Client: The target is acylphosphatase from Vibrio cholerae serotype O1: MEKQCSKFIVSGHVQGVGFRYHTSHQGLKLGLTGYAKNLNNGDVEVVACGTPERLEELYLWLQEGPKTASVRQVRRLSSELEHDYQGFEIL

My starting binder is this nanobody: QLQLVESGGGLVQAGGSMRLSCAASRNLSGYRGGWHRQAPGKQRELVAKIKGDRINYADSVKGRFTISRDNTKNTVYLQMNSLKVEDTAVYYCAALDLASGKGYWGQGTQVTVSS

This is the structural model for those sequences.
């Protein structure tokens, strides 16, 4: 089983619009664990762990987000840490 | 299920041009289309996306690449001009079903830019 973690920084109109909830739902649907966390600067930090293929599917979805959000940019950061998250939390 | 097949890749000299095509198995109405790329040793990154009249490009390709689509042929294109060695990558067509949130990827086509 090939498992890795990725961090995404999502910019745009992404706080207060259900983005973290829908991201958590999408992540769980893909079999990923991790979290979606509001940052003080208005961005959302998404950490997701699972297979590379499922991480690419999440990345593709994050470019759009839910209808209530307006995603301007998704920055993809290399993650060096593997962590055992239970579920996909909203922080 | 939506199927996506890329074509048009190959070897090209720096400064040259190349057009990629992505043939879809059905009409792309209701989908966000796009092109991504993955260079050796790097993670896959967005190159361009198209939804209706809205088009966005990665900063690294803006002004050099043009995404378009032909609804009568169910095809999305990427015109790449002024190619640089750093554009060398496998290019993937992608589509996102806006209603379901389900994503689809093509198999990829290699683009190699030689100096």
């Amino acid at each position: 089983m090939e498992k890795q973690c990725s961090k995404f920084i999502v910019s745009g109109h992404v706080q207060g619009v259900g983005f973290r909830y829908h991201t958590s739902h999408q992540g769980l649907k893909l079999g990923l664990t991790g979290y979606a966390k509001n940052l003080n600067n208005g961005d959302v930090e998404v950490v997701a762990c699972g297979t590379p293929e499922r991480l690419e599917e999440l990345y593709l979805w994050l470019q759009e987000g839910p209808k209530t959000a307006s995603v301007r940019q998704v920055r993809r950061l290399s993650s060096e840490l593997e962590h055992d998250y239970q579920g996909f939390e909203i922080l | 299920q939506l199927q996506l097949v890329e074509s048009g890749g190959g070897l090209v000299q720096a400064g040259g041009s190349m057009r990629l095509s992505c043939a879809a198995s059905r009409n792309l109405s209701g989908y966000r289309g796009g092109w991504h790329r993955q260079a050796p040793g790097k993670q896959r990154e967005l190159v361009a996306k198209i939804k209706g009249d809205r088009i966005n490009y990665a900063d690294s390709v803006k002004g050099r690449f043009t995404i378009s689509r032909d609804n009568t042929k169910n095809t999305v294109y990427l015109q790449m001009n002024s190619l640089k060695v750093e554009d060398t990558a496998v290019y993937y067509c992608a589509a996102l079903d806006l209603a379901s949130g389900k994503g689809y990827w093509g198999q990829g086509t290699q683009v190699t830019v030689s100096s």

How does it sit on the target?

Consultant: Mainly against a helix. Numbering each chain sequentially, without an antibody scheme, the binder's Arg32 in CDR1 and Lys51 in CDR2 form salt bridges with target Glu64, while Leu96 and Leu98 in CDR3 pack against it. Binder Lys49 hydrogen-bonds to the backbone of target Gln63. The framework contributes too, with His36 against target Tyr59 and Trp105 against target Glu56 and Leu60. All the structures and binding effects we discuss are predictions, not measurements.

Client: What does the first trial, R32Q, do?

Consultant: It is expected to reduce affinity, with some doubt, so the starting design remains the parent, the design we build on. Arginine bridges to target Glu64 and hydrogen-bonds to the backbone of target Leu60. The shorter, neutral glutamine does neither and only grazes the helix.

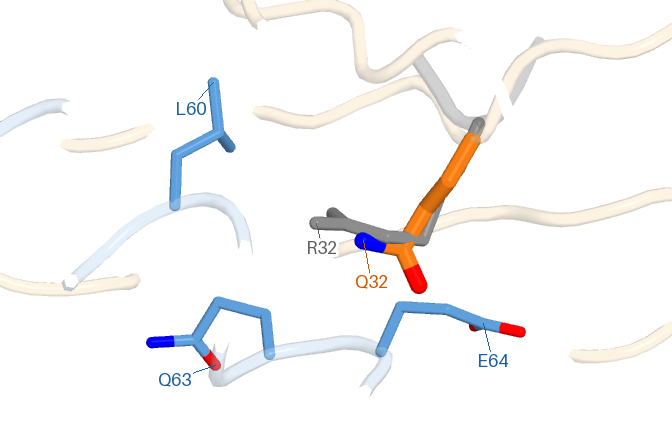
R32Q, with the old side chain gray, the new one orange, and target Leu60, Gln63 and Glu64 blue. The close-ups each come from a single predicted structure, whose polar contacts are dashed; the description keeps to bonds found in a majority of the models.

Client: What about G33V, next door in CDR1?

Consultant: Predicted affinity is essentially unchanged, and the parent stays. Neither glycine nor valine makes a lasting contact with the target here.

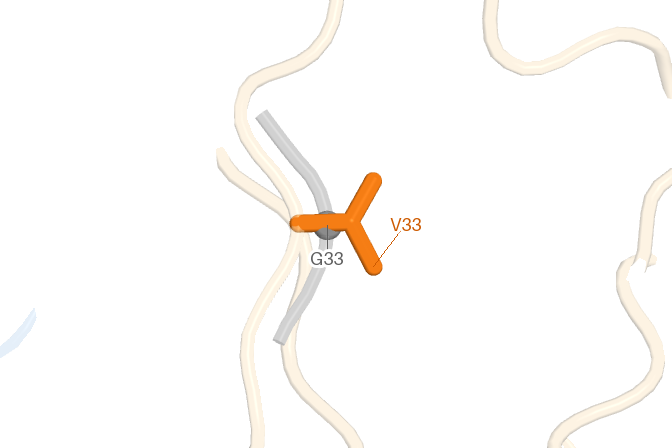
G33V, with no target residue close enough to draw.

Client: And K51V in CDR2?

Consultant: That substitution is expected to reduce affinity and is dropped. Lysine lies against target Glu64 and pairs with its charge, whereas the short valine loses touch. Binder Arg54 picks up a salt bridge to that glutamate, apparently without making up the loss.

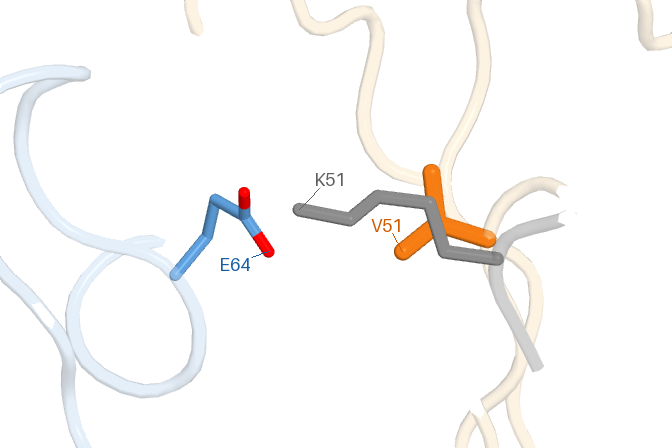
K51V beside target Glu64.

Client: How does A94M/A95W/S100E in CDR3 fare?

Consultant: It is expected to reduce affinity sharply, and is discarded. In the parent, Ala94 rests on target Leu60, Ala95 brushes it, and Ser100 skims target Lys29. The variant cannot be placed reliably on the target. Added bulk may disrupt the fit, but no single substitution can be blamed.

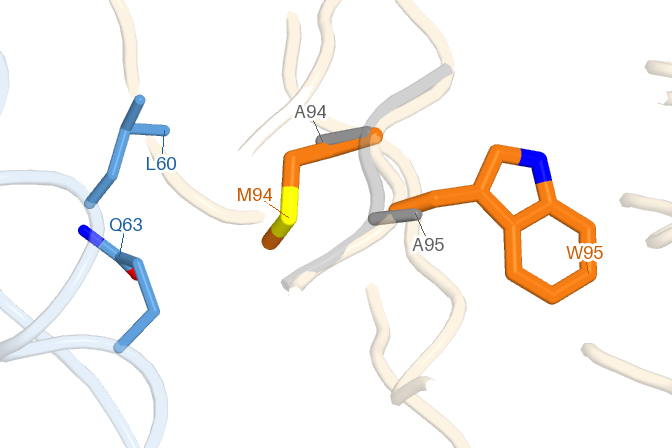
A94M/A95W near target Leu60 and Gln63, with the old binder laid onto the new pose.

Client: What happens with R32L/K51V/D53E?

Consultant: Affinity is expected to stay about level, so the parent stands. Binder Leu32 packs against target Gln63 and Glu64, Val51 hardly reaches the glutamate, and both original salt bridges are gone. Binder position 53 has no stable contact either way. Since K51V alone is unfavorable, something seems to compensate, plausibly the leucine.

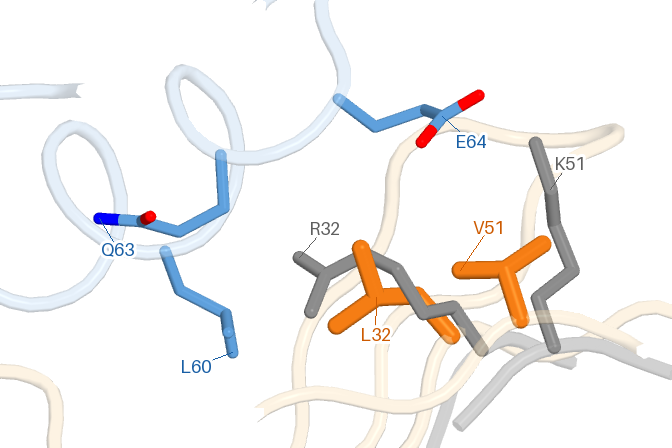
R32L/K51V with target Leu60, Gln63 and Glu64.

Client: And R32N alone?

Consultant: This is expected to reduce affinity, though not with certainty, and is left out. Asparagine hydrogen-bonds to target Glu64, but lacks arginine's packing, charge pairing and bond to the target backbone.

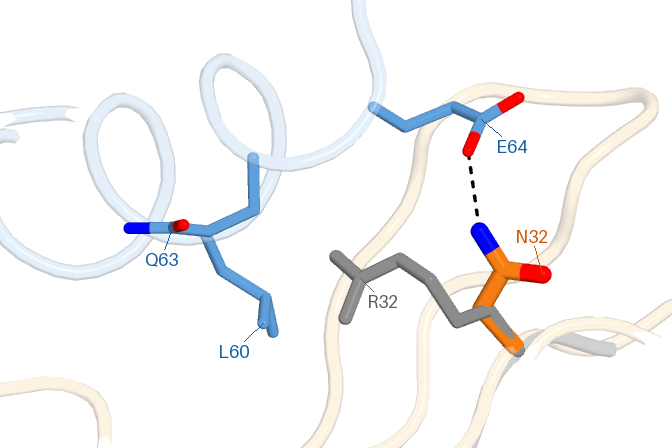
R32N beside target Leu60, Gln63 and Glu64.

Client: What about R32M?

Consultant: It is expected to enhance affinity, and becomes the parent. Methionine gives up arginine's polar contacts and lies across target Gln63 and Glu64. Those polar residues have hydrocarbon stems, and I infer that covering them with a nonpolar side chain is worth more here than a salt bridge, which must compete with water.

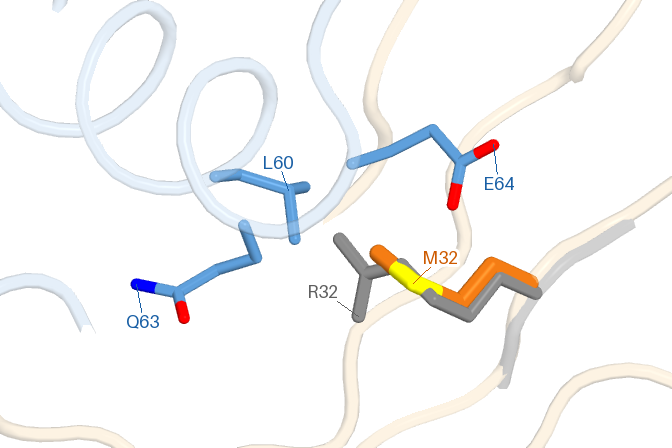
R32M beside target Leu60, Gln63 and Glu64.

Client: From that parent, what does M32L/K49Q do?

Consultant: The pair is expected to enhance affinity slightly, and both are carried forward. Binder Leu32 touches target Gln63 and Glu64 more lightly than methionine does, and Gln49 in CDR2 loses lysine's hydrogen bond to the target Gln63 backbone. CDR3 also loses hydrogen bonds to target Gln26 and Lys29. The contacts don't explain this gain.

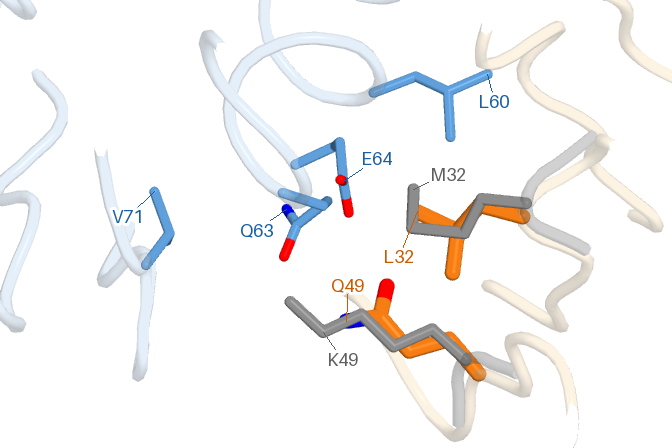
M32L/K49Q with target Leu60, Gln63, Glu64 and Val71.

Client: How about G30S/G33V/N56D, across CDR1 and CDR2?

Consultant: Together they are expected to enhance affinity, giving a new parent. Binder positions 30 and 33 still make no lasting contact, and position 56 still only brushes target Arg72, although aspartate could attract its positive charge. The neighbors shift: binder Leu32 settles against target Glu64, Gln49 against target Gln63, and Lys51 trades its salt bridge for a bond to the target Gln63 backbone. The benefit may be indirect, and cannot be assigned to one substitution.

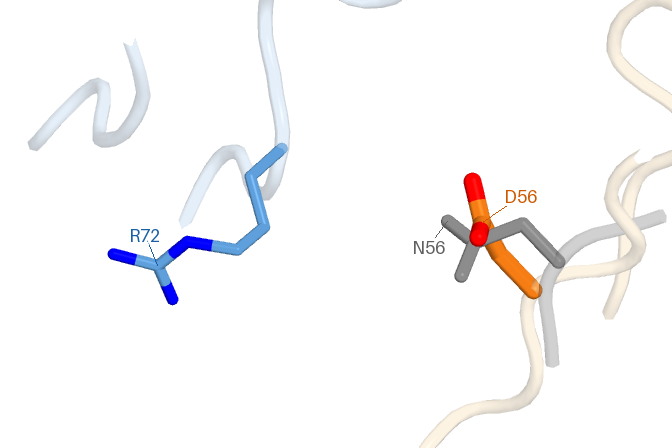
N56D beside target Arg72.

Client: What comes of R54I/L96W/L98S?

Consultant: This trial is expected to reduce affinity greatly, so the parent holds. Binder Arg54 in CDR2 hydrogen-bonds to the backbone of target Val71 and Arg72, which isoleucine's side chain cannot do. In CDR3, Ser98 loses most of leucine's contact with target Glu64, while Trp96 keeps the same partners. Either loss could matter, as could tryptophan's bulk.

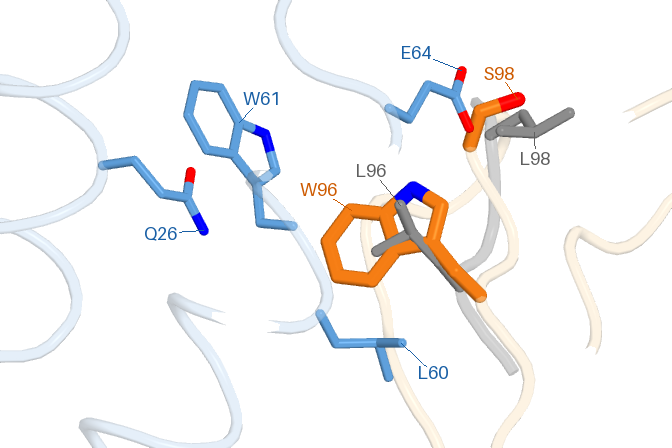
L96W/L98S with target Gln26, Leu60, Trp61 and Glu64.

Client: And K51F/L98R?

Consultant: Expected affinity falls steeply, and neither is kept. Binder Lys51 donates hydrogen bonds to the backbone of target Gln63 and Val71; phenylalanine has no side-chain donor and loses contact. Binder Arg98 adds a salt bridge to target Glu64, but that does not rescue the pair.

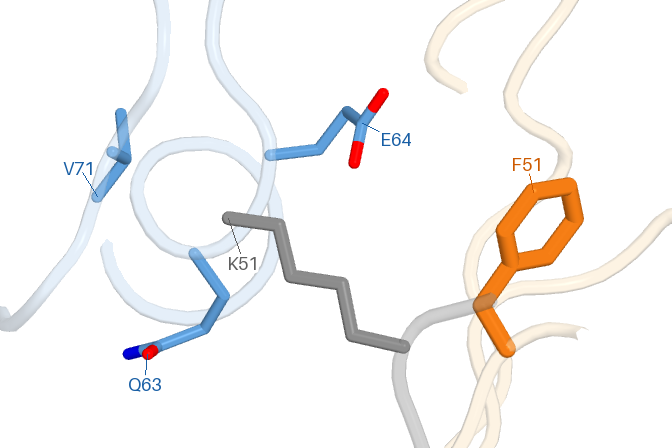
K51F with target Gln63, Glu64 and Val71.

Client: What does L96M do?

Consultant: It is expected to leave affinity much as it is, so leucine stays. Methionine covers the same target patch of Leu60, Trp61 and Glu64, suggesting that another nonpolar side chain of similar size can serve.

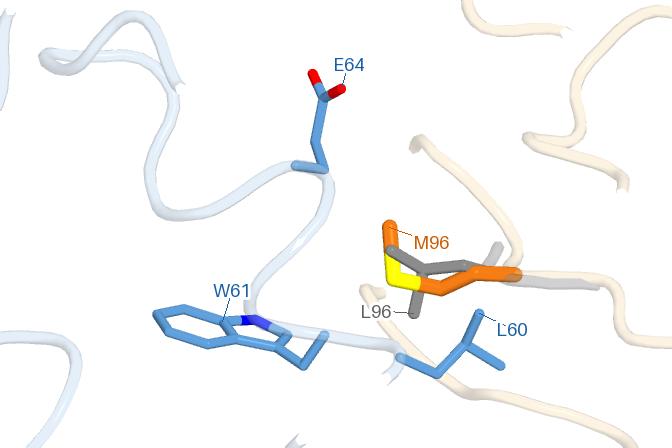
L96M with target Leu60, Trp61 and Glu64.

Client: How does L32Q/Q49K compare with the parent?

Consultant: It is expected to reduce affinity markedly and is set aside. Binder Gln32 still lies against target Gln63 and Glu64. Binder Lys49 takes over the bonds to the target Gln63 and Val71 backbone, while Lys51 returns to its salt bridge. The lysines may compete for one site, or the more polar residue 32 may be costly; this trial cannot separate those effects.

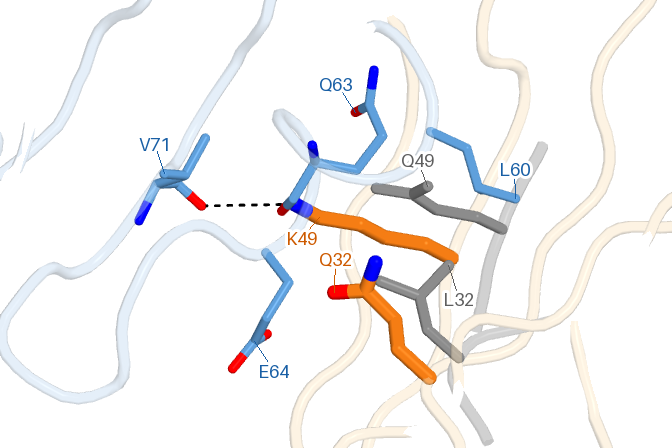
L32Q/Q49K with target Leu60, Gln63, Glu64 and Val71.

Client: What about L96I/G101V in CDR3?

Consultant: These are expected to reduce affinity and are not adopted. Binder Ile96 loses leucine's contact with target Trp61, while Val101 packs on that tryptophan and on target Glu64, more than glycine offers. Binder residues 32, 49 and 51 each lose a contact, so the new branched side chains may shift how the nanobody sits.

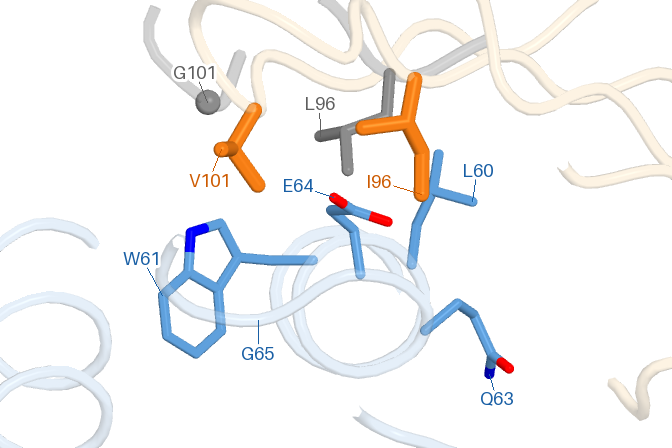
L96I/G101V with target Leu60, Trp61, Gln63, Glu64 and Gly65.

Client: And Q49S/K51Y in CDR2?

Consultant: That pair is expected to reduce affinity severely, leaving the parent in place. The parent's Gln49 and Lys51 both engage target Gln63, and with them replaced, no dependable binding arrangement emerges. Losing lysine's bonds to the target backbone is a plausible cause.

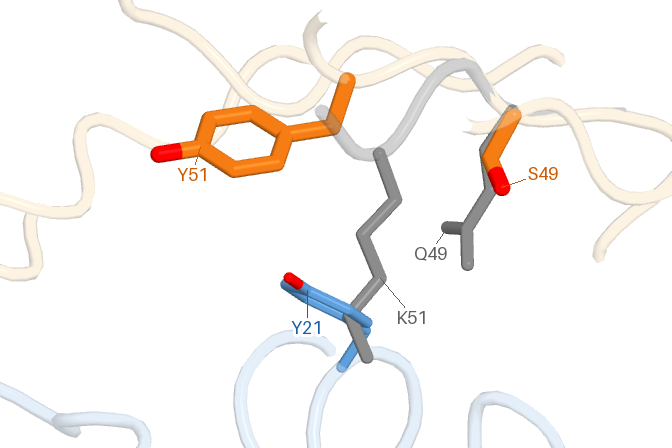
Q49S/K51Y near target Tyr21, with the old binder laid onto the new pose.

Client: What is the outcome for R54Y/L98N?

Consultant: It is expected to reduce affinity, so neither carries forward. Binder Tyr54 loses arginine's hold on the backbone of target Val71 and Arg72. Binder Asn98 gives up packing on target Glu64, though its backbone bonds to target Lys67. That appears to be a poor exchange.

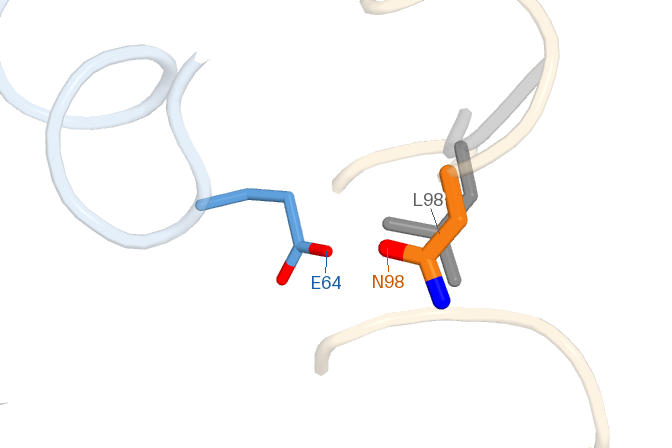
L98N beside target Glu64.

Client: How about L98K/G103L in CDR3?

Consultant: A large drop in affinity is expected, and the parent stays. Binder Lys98 still packs on target Glu64, and Leu103 covers target Glu57, Leu60 and Trp61, where glycine scarcely reaches. However, binder Leu96 loses target Leu60, and Arg54 loses its bond to target Val71. The new bulk may displace existing contacts, though the lysine could also contribute.

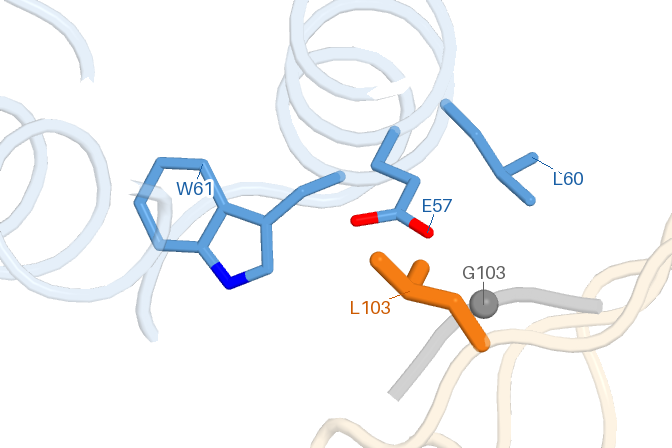
G103L with target Glu57, Leu60 and Trp61.

Client: What does Q49S/K51H give?

Consultant: It is expected to reduce affinity strongly and is discarded. Its placement is too uncertain to read new contacts. Serine is shorter than glutamine, and histidine is shorter than lysine and mostly neutral, so they may fail to reach target Gln63 and Val71.

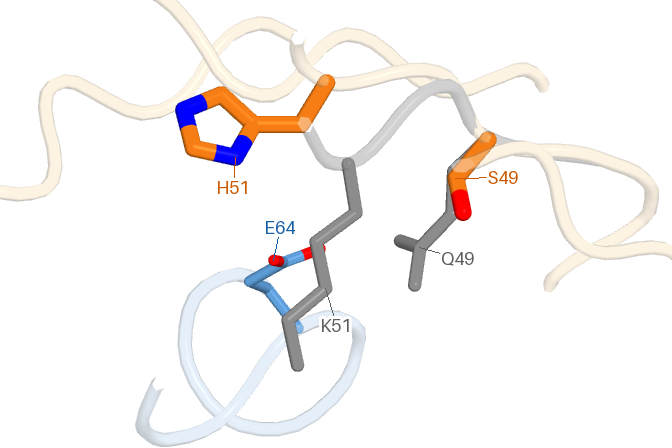
Q49S/K51H near target Glu64, with the old binder laid onto the new pose.

Client: And Q49K/K51V?

Consultant: This too is expected to reduce affinity greatly, and is not kept. The parent's contacts around target Gln63 give way to an unreliable pose. A lysine at binder position 49 apparently cannot stand in for the one at 51.

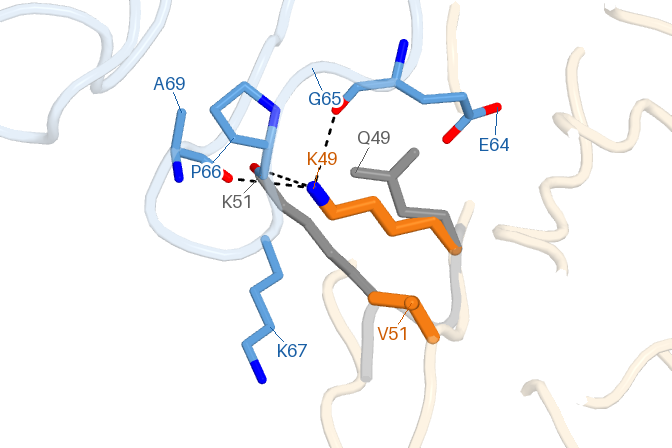
Q49K/K51V near target Glu64, Gly65, Pro66, Lys67 and Ala69, with the old binder laid onto the new pose.

Client: Which design is best overall?

Consultant: The one carrying G30S/R32L/G33V/K49Q/N56D, which together are expected to enhance affinity greatly over the start, with a confidently modelled interface. Its sequence is: QLQLVESGGGLVQAGGSMRLSCAASRNLSSYLVGWHRQAPGKQRELVAQIKGDRIDYADSVKGRFTISRDNTKNTVYLQMNSLKVEDTAVYYCAALDLASGKGYWGQGTQVTVSS

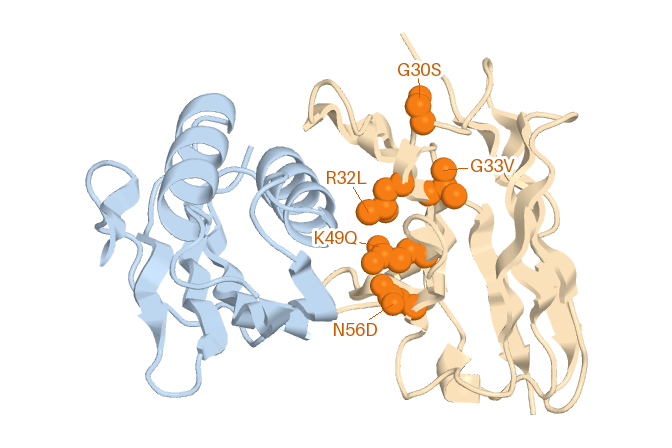
The final complex, with the target pale blue, the binder pale orange, and side chains that differ from the start as orange spheres.

Client: So what does this target want from a binder?

Consultant: The predictions favor nonpolar cover for its helix, with hydrogen bonds to the backbone alongside. That means leucine or methionine at binder position 32, over target Gln63 and Glu64, and at 96, over target Leu60, Trp61 and Glu64. They favor keeping binder Lys51 and Arg54 as long donors reaching the backbone of target Gln63, Val71 and Arg72, with neutral Gln49 beside them and Leu98 against target Glu64. The evidence for binder positions 49, 54 and 98 comes only from combined substitutions, as does the benefit of G30S/G33V/N56D. Framework residues His36, Gln43, Arg44, Leu46 and Trp105 also carry the interface, but no trial varies them.

The predictions argue against glutamine or asparagine at binder position 32, against replacing Lys51, and, less directly, against enlarging the small CDR3 residues at 94, 95, 101 and 103. Nor do they reward every salt bridge to target Glu64: the best design packs around that residue without forming one.